The starting design is a 120-residue nanobody set against an Imm40 family immunity protein from Bacteroidales, whose sequence here may be a single domain.

Target sequence: AYLQNRSFTKYHKSCPSKSETLRIAEEYYNSNIPILGGDVYFFNNGNIKPTYDNWYCNRNNSETSYEYVARSYQVACDYIKKYPDNANIFFSIVKGHIDE

Starting nanobody: QVQLQESGGGLVQAGGSLRLSCAASGRTFSIAIVAWFRQTPGKEREFVAAISWEGGITLYADSVKGRLTISRGNAKNTVSLQMNVLKPDDTAVYYCAAMLRRRSGGFDYWGQGTQVTVSS

In silico complex, binder last:
């Protein structure tokens, strides 16, 4: 069984949650599920605290569902990749529904 | 607005295993993080493990790494804690708790707890 530890490939010891979150975002994209946004948390010695850093991606009136899914994926990936590396951060993303 | 119910506690011999479950109901779409905490009498609650609601990203206390696994459960809106190679020091009341998105940043919703007792 997969163990949720520090074996993430792309964002290893510096920020292991980035690679796992990017993998999940890709799964949503491949499933045609938009990403509504996400929040960033600190985790330090058993304490979880919000950073209050977050992003959101609302569907534009002119977008098809396909266009929204693609843009919301790109926005999420850009945010996660640009977030400063820190071994103590943890992302929580929020998926939408197909045809939103 | 969120209710949590733990199950799966009990008595087990050292080296044994238990699987705890936390069922969430109510406004579950607002949940960002579910965590397990444990508490022995006279001590502060101790963080055990956490999982992101949507993404399956997990965190563990150093004291339980490699022995305990948090995951989304098989049933809808559940979180599980698989506990292996249990030690007497793991004896505690285990609570699940939920942190909602974009709130005060605390775990505002708690279950009633389930007792885990590990005998030698």
């Amino acid at each position: 069984a997969y163990l949720q530890n520090r074996s993430f490939t792309k964002y290893h010891k510096s920020c292991p949650s980035k690679s796992e979150t990017l993998r999940i975002a890709e799964e949503y994209y491949n499933s045609n599920i938009p990403i509504l946004g996400g929040d960033v948390y600190f985790f330090n010695n058993g304490n979880i605290k919000p950073t209050y850093d977050n992003w959101y991606c609302n569907r534009n009136n002119s977008e098809t569902s396909y266009e929204y899914v693609a843009r919301s994926y790109q926005v999420a990936c850009d945010y996660i990749k640009k977030y400063p590396d820190n071994a103590n951060i943890f992302f929580s993303i929020v998926k939408g529904h197909i045809d939103e | 607005q969120v209710q949590l119910q733990e199950s799966g506690g009990g008595l087990v011999q050292a080296g044994g295993s238990l699987r705890l479950s936390c069922a969430a109901s109510g406004r579950t779409f607002s949940i960002a993080i579910v965590a397990w905490f444990r508490q022995t009498p006279g001590k502060e609650r101790e963080f055990v493990a956490a999982i992101s609601w949507e993404g399956g990203i997990t965190l563990y206390a150093d004291s339980v790494k490699g022995r305990l696994t948090i995951s989304r459960g098989n049933a809808k809106n559940t979180v599980s804690l698989q506990m292996n190679v249990l030690k007497p020091d793991d004896t505690a009341v285990y609570y699940c708790a939920a942190m909602l998105r974009r709130r005060s940043g605390g775990f505002d919703y708690w279950g009633q707890g389930t007792q885990v007792t590990v005998s030698s």

Residues are numbered sequentially along each chain, not by an antibody scheme. Every structure and every verdict on binding comes from computation, not measurement.

The nanobody's CDR1 lies on the target's strands, with Ala32 making a backbone hydrogen bond to Ser92 and Ile33 resting on Tyr41, Ile48 and Phe90. Framework Phe47, CDR2's Leu59 and CDR3's Met99 and Phe107 extend this hydrophobic contact. CDR2 also reaches a target helix through Ile57, while CDR3's Arg102 forms a salt bridge with the target's Asp39. Each candidate is compared with the reference, the best design so far, which is initially this one.

## Candidate 1: position 104

With alanine in place of Ser104, the target is predicted to be bound less well than by the reference. This CDR3 serine makes a backbone hydrogen bond to the target's Tyr52, which alanine only grazes. Alanine has the same backbone groups, so the loss probably reflects a small change in how the loop sits.

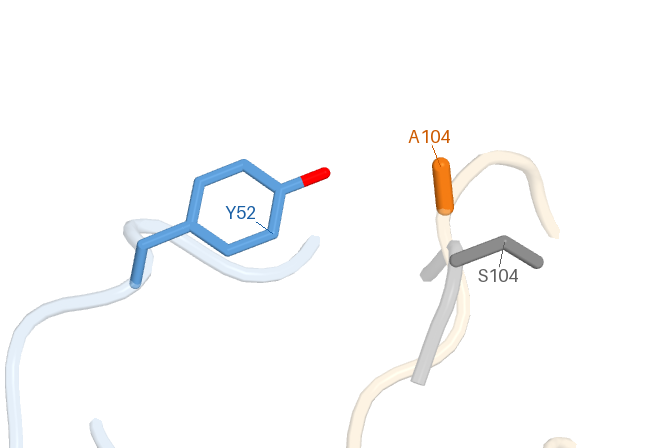
Alanine in place of Ser104 beside the target's Tyr52, with the old side chain gray, the new one orange and target residues blue. Only one of the repeated predictions is pictured each time, with dashes for its possible hydrogen bonds; some don't hold up in repeat predictions, and the text doesn't count them.

## Candidate 2: position 54

The predicted effect of isoleucine in place of Glu54 is a large drop in target engagement. In CDR2, the glutamate lies against the target's Ile93 and Lys95, whereas isoleucine meets Tyr28 and Ile93. The binder's Arg101 gains a salt bridge with the target's Asp39, but that apparently cannot make up for removing an acidic side chain here.

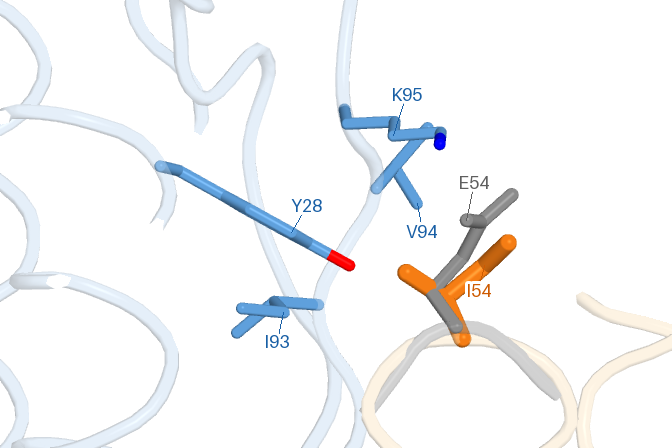
Isoleucine in place of Glu54, with the target's Tyr28, Ile93, Val94 and Lys95.

## Candidate 3: position 52

With glycine in place of Ser52, binding is expected to be maintained. Contact between this CDR2 position and the target's Ser92 fades, and the binder's Ile57 leaves the target's Thr21 and Ile24. These contacts seem to contribute little, but nothing is gained, so the serine stays.

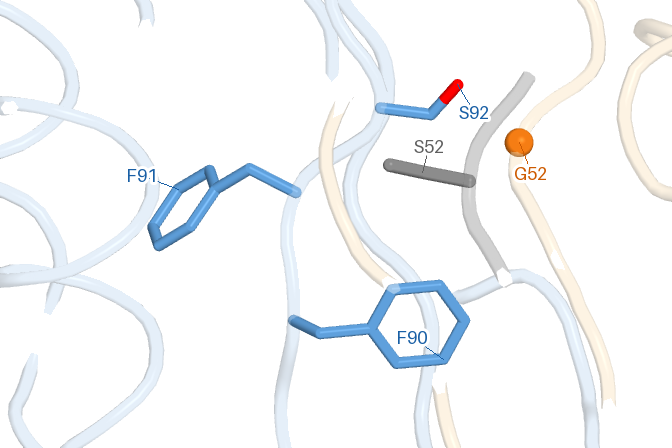
Glycine in place of Ser52, with the target's Phe90, Phe91 and Ser92.

## Candidate 4: position 55

Against the reference, asparagine in place of Gly55 is predicted to bind worse. The CDR2 glycine only skims the target's Ile24 and Tyr28. Asparagine leans on Ile24 and hydrogen-bonds to the Phe91 backbone, but the pose shifts, and the binder's Ser52, Glu54 and Ile57 each give up contact. The new bond may cost more in rearrangement than it returns.

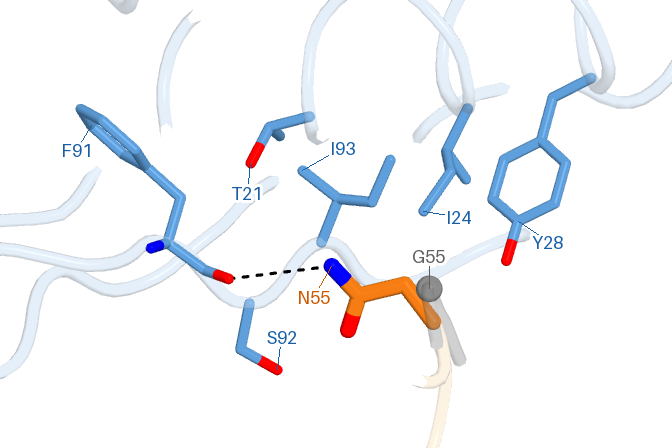
Asparagine in place of Gly55, with target residues including Ile24, Tyr28 and Phe91.

## Candidate 5: position 57

Threonine in place of Ile57 makes the binder superior to the reference in predicted binding. The isoleucine spans the target's Phe90 and the helix residues Glu20, Thr21 and Ile24. Threonine keeps Phe90 and trades the others for a hydrogen bond to Ser17. A smaller, polar side chain plausibly suits this partly polar stretch of helix. This candidate becomes the reference.

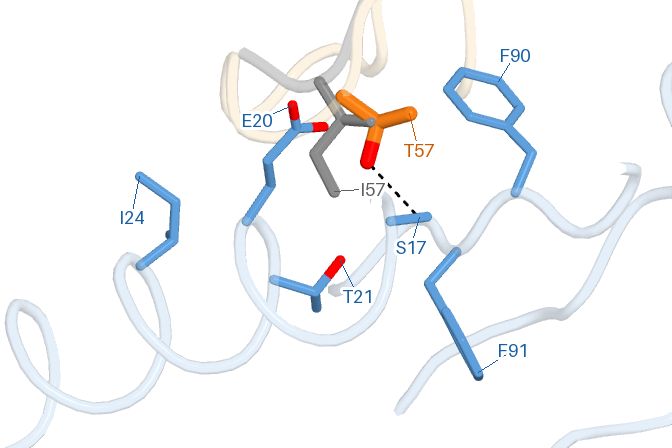
Threonine in place of Ile57, with target residues including Ser17, Glu20, Ile24 and Phe90.

## Candidate 6: position 54

For alanine in place of Glu54, the model expects binding to fall sharply. In the new reference, the glutamate lies against the target's Ile24, Ser92 and Ile93 and hydrogen-bonds to the Ile93 backbone. Alanine retains none of this and makes only a backbone hydrogen bond to Tyr28. The glutamate probably anchors CDR2 to the target's strand.

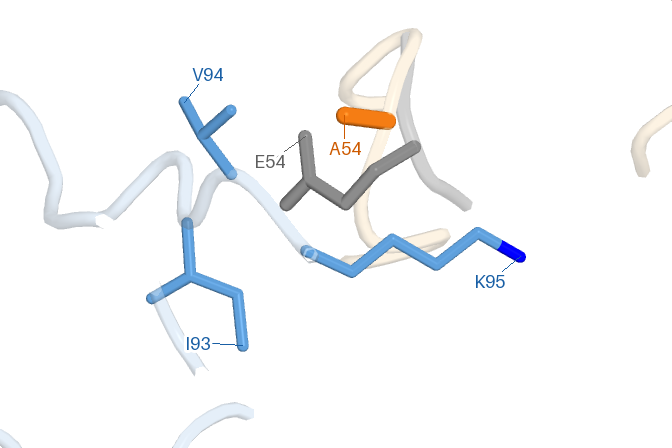
Alanine in place of Glu54 near the target's Ile93, Val94 and Lys95, with the old binder laid onto the new pose.

## Candidate 7: position 99

With aspartate in place of Met99, the target is predicted to be bound far less well. This CDR3 methionine covers the target's Tyr41 and Ile48. The aspartate candidate cannot be placed reliably, so it has no contacts to read. A likely cause is the cost of putting a short, charged side chain against a hydrophobic surface.

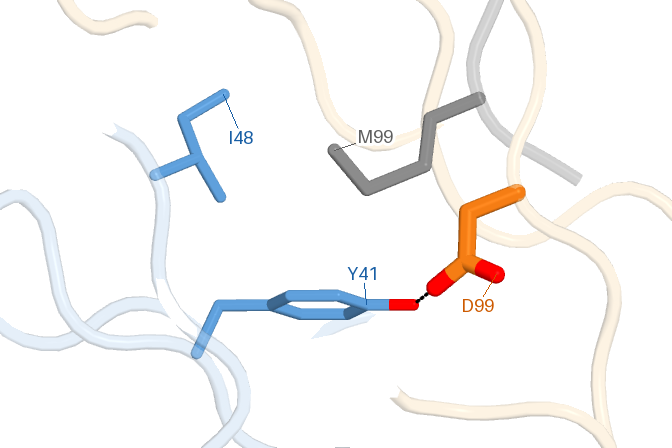
Aspartate in place of Met99, with the target's Tyr41 and Ile48.

## Candidate 8: position 33

The modelled effect of valine in place of Ile33 is reduced engagement. Valine, one carbon smaller, still meets the target's Tyr41 and Phe90 but no longer reaches Ile48. This CDR1 position appears to need isoleucine's extra length to fill the space.

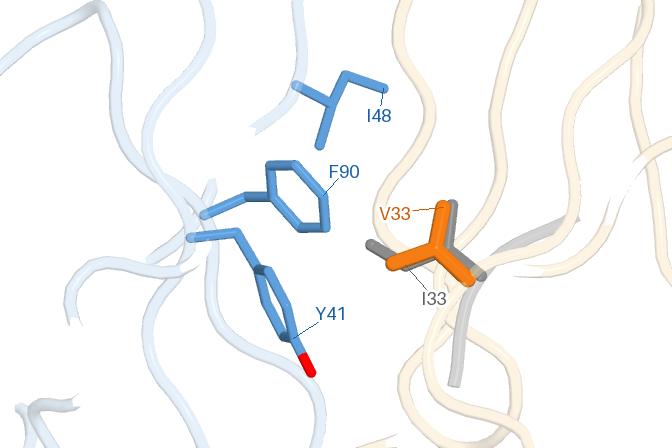
Valine in place of Ile33, with the target's Tyr41, Ile48 and Phe90.

## Candidate 9: position 56

With valine in place of Gly56, binding is expected to be greatly reduced. The CDR2 glycine sits just off the target's Glu20 and Ile24. Valine presses against Ile24, and the binder's neighboring Thr57 loses its hydrogen bond to the target's Ser17. The branched side chain may be too bulky so close to the helix.

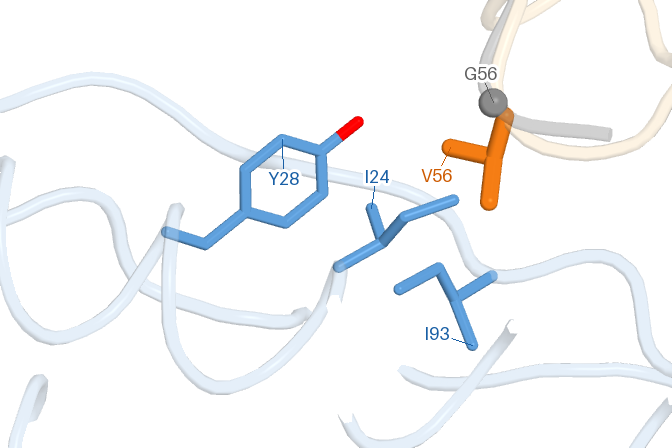
Valine in place of Gly56 near the target's Ile24, Tyr28 and Ile93, with the old binder laid onto the new pose.

## Candidate 10: position 54

Compared with the reference, serine in place of Glu54 is predicted to bind worse. Serine only brushes the target's Ile24, Tyr28 and Ile93, and the hydrogen bond to the Ile93 backbone disappears. The penalty is milder than with alanine, which suggests that polarity helps, though a short hydroxyl does not replace the carboxylate.

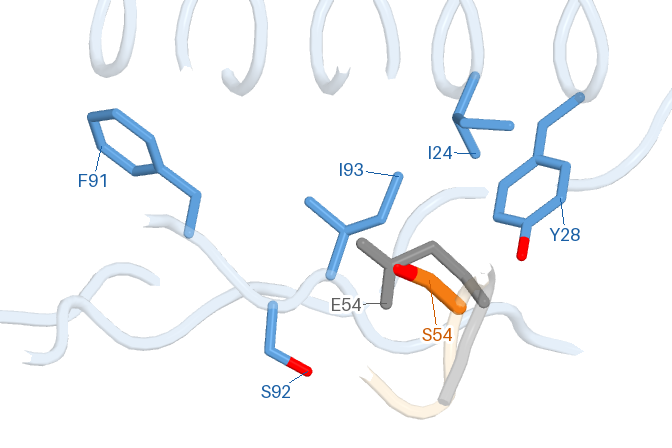
Serine in place of Glu54, with target residues including Ile24, Tyr28 and Ile93.

## Candidate 11: position 54

Methionine in place of Glu54 leaves the binder far inferior in predicted binding. Methionine has similar length but no carboxylate, and it settles on the target's Val94 without bonding to Ile93. The binder's Thr57 and Arg103 find new hydrogen bonds, while those from Ala32 to the target's Ser92 and from Thr57 to Ser17 break. Length alone seems unable to hold the arrangement together.

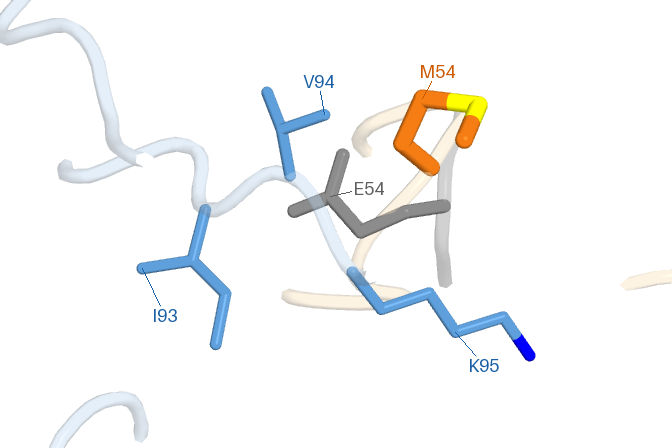
Methionine in place of Glu54 near the target's Ile93, Val94 and Lys95, with the old binder laid onto the new pose.

## Candidate 12: position 54

For aspartate in place of Glu54, the model expects binding to rise. Aspartate gives up contact with the target's Ile24 and Ser92 but stays against Ile93, still bonded to its backbone. The binder's Arg103 also gains a backbone hydrogen bond to the target's Tyr52. A shorter, less flexible acid may make the same anchor at lower cost. Aspartate joins Thr57 in the reference.

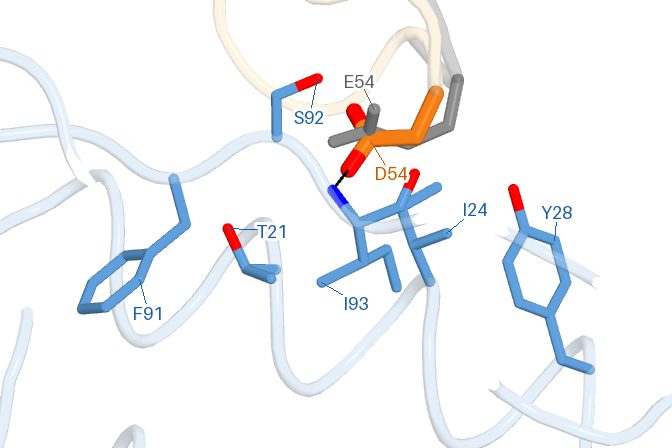
Aspartate in place of Glu54, with target residues including Ile24, Ser92 and Ile93.

## Candidate 13: position 54

With isoleucine in place of Asp54, the target is predicted to be bound much more weakly, and no trustworthy pose emerges. Isoleucine's side chain cannot make the aspartate's hydrogen bond to the target's Ile93 backbone. Together with the earlier edits here, this points to a need for an acidic hydrogen-bond acceptor.

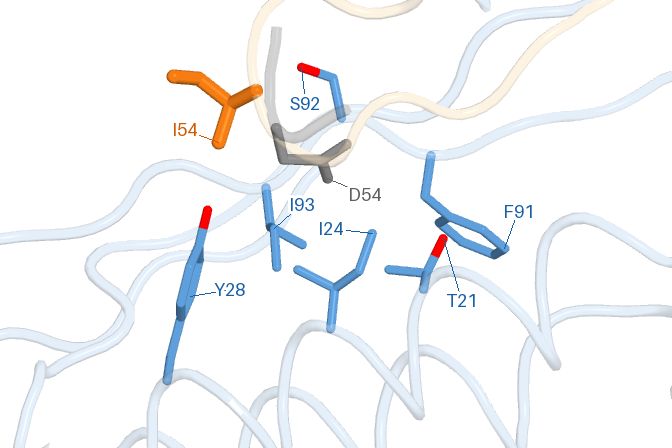
Isoleucine in place of Asp54, with target residues including Ile24, Ser92 and Ile93.

## Candidate 14: position 56

The computed effect of valine in place of Gly56, now alongside Asp54, is a steep loss of engagement. Valine lies against both Glu20 and Ile24 of the target, which glycine hardly reaches, and the binder's Thr57 again loses its bond to the target's Ser17. Shortening residue 54 does not appear to make room for it.

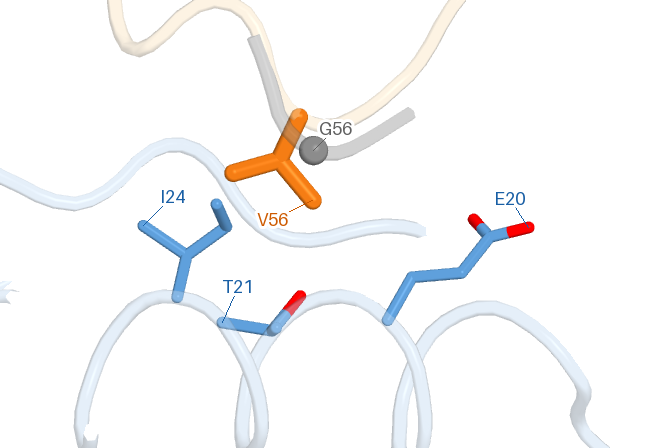
Valine in place of Gly56, with the target's Glu20, Thr21 and Ile24.

## Candidate 15: position 105

With aspartate in place of Gly105, binding is expected to stay about level. The CDR3 glycine hovers near the target's Ile48, Pro50 and Tyr52. Aspartate rests on Pro50 but forms no salt bridge or hydrogen bond, which may be why it adds nothing. The reference keeps its glycine.

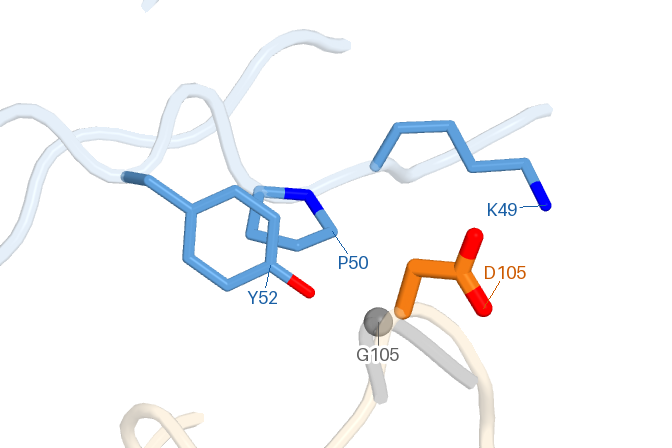
Aspartate in place of Gly105, with the target's Lys49, Pro50 and Tyr52.

## Candidate 16: position 56

Set beside the reference, alanine in place of Gly56 is predicted to bind better. Its methyl group closes the gap to the target's Glu20 and Ile24, although the binder's Arg103 loses its backbone bond to the target's Tyr52. Valine reaches the same helix residues, so the difference is probably size: a methyl fits where a branched group crowds. Ala56 is carried forward with Asp54 and Thr57.

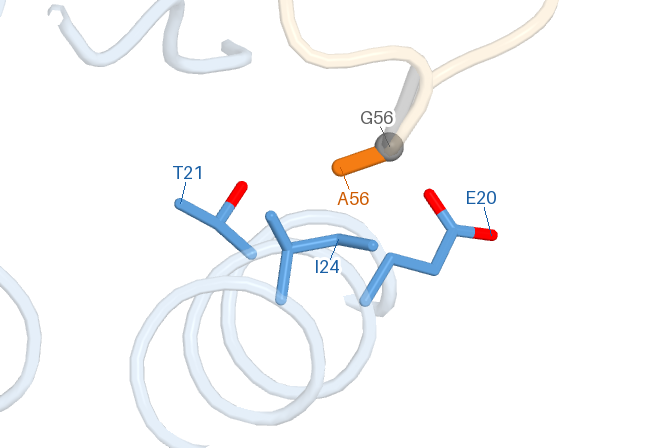
Alanine in place of Gly56, with the target's Glu20, Thr21 and Ile24.

## Candidate 17: position 56

Isoleucine in place of Ala56 puts the binder far below the reference in predicted binding. It touches more of the target, adding Thr21 and Ile93 to Glu20 and Ile24, and the binder's Arg103 regains its bond to Tyr52. However, the binder's Ser52 leaves the target's Ser92, and Arg101 loses a hydrogen bond to the Ile93 backbone. The extra bulk likely pries the binder away from the strand.

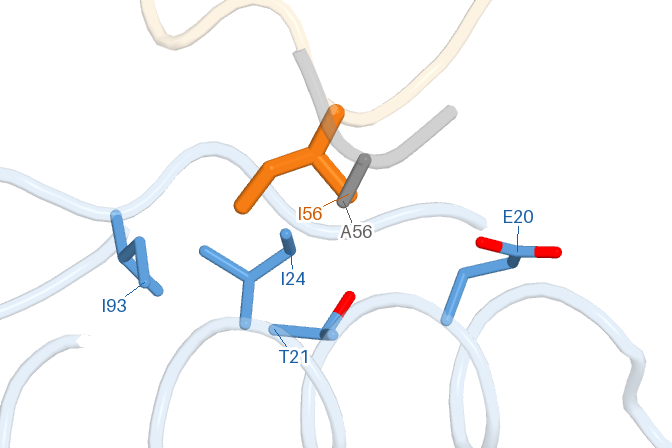
Isoleucine in place of Ala56, with the target's Glu20, Thr21, Ile24 and Ile93.

## Candidate 18: position 100

For methionine in place of Leu100, the model expects binding to hold. Both side chains make only glancing contact with the target's Tyr41, so this CDR3 position seems to lie at the margin of the interface. Leucine is retained.

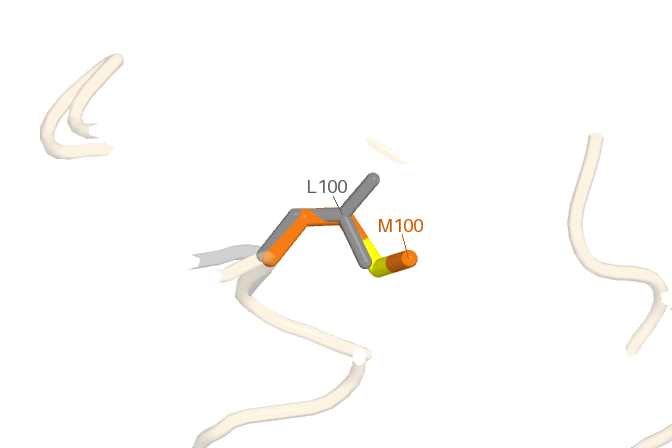
Methionine in place of Leu100, with no target residue close enough to be drawn.

## The resulting design

The best design overall is candidate 16, which carries aspartate in place of Glu54, alanine in place of Gly56 and threonine in place of Ile57, all in CDR2. Its interface is confidently modelled, and it is predicted to bind far better than the starting nanobody.

Final nanobody: QVQLQESGGGLVQAGGSLRLSCAASGRTFSIAIVAWFRQTPGKEREFVAAISWDGATTLYADSVKGRLTISRGNAKNTVSLQMNVLKPDDTAVYYCAAMLRRRSGGFDYWGQGTQVTVSS

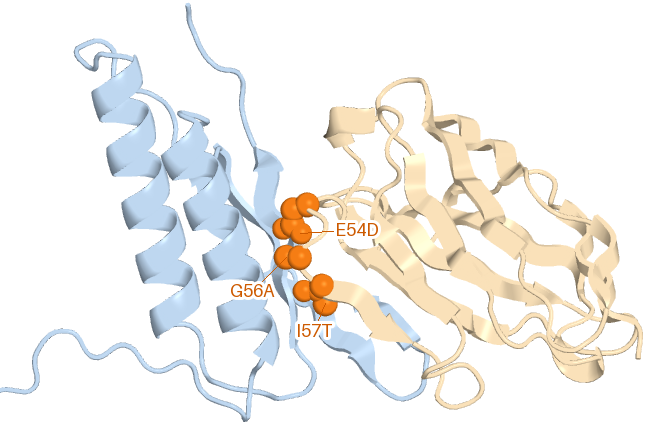
The whole final complex, with the target pale blue, the binder pale orange and the side chains that differ from the start as orange spheres.

## What this target wants

The predictions favor hydrophobic cover over the target's Tyr41, Phe43, Ile48 and Phe90, supplied by the binder's Ile33, Phe47, Leu59, Met99 and Phe107. Trimming position 33 or putting an acid at 99 lowers predicted binding.

Along the target's Ser92 and Ile93, they favor hydrogen bonds. Binder position 54 does best with an acid, aspartate ahead of glutamate, bonded to the Ile93 backbone. The binder's Ala32 and Arg101 also bond to this strand, and Arg101 and Arg102 form salt bridges with the target's Asp39, though none of these three was edited.

Facing the target's helix, they favor small residues: glycine over asparagine at 55, alanine at 56 and threonine over isoleucine at 57. In the final model, Thr57 rests on the target's Phe90 and its bond to Ser17 is no longer evident, so its smaller size may matter as much as its hydroxyl.

Serine is preferred to alanine at 104, while the edits tried at 52, 100 and 105 make little difference. Above all, the predictions argue against nonpolar residues at 54, a negative charge at 99 and branched bulk at 56, even when that bulk touches more of the target.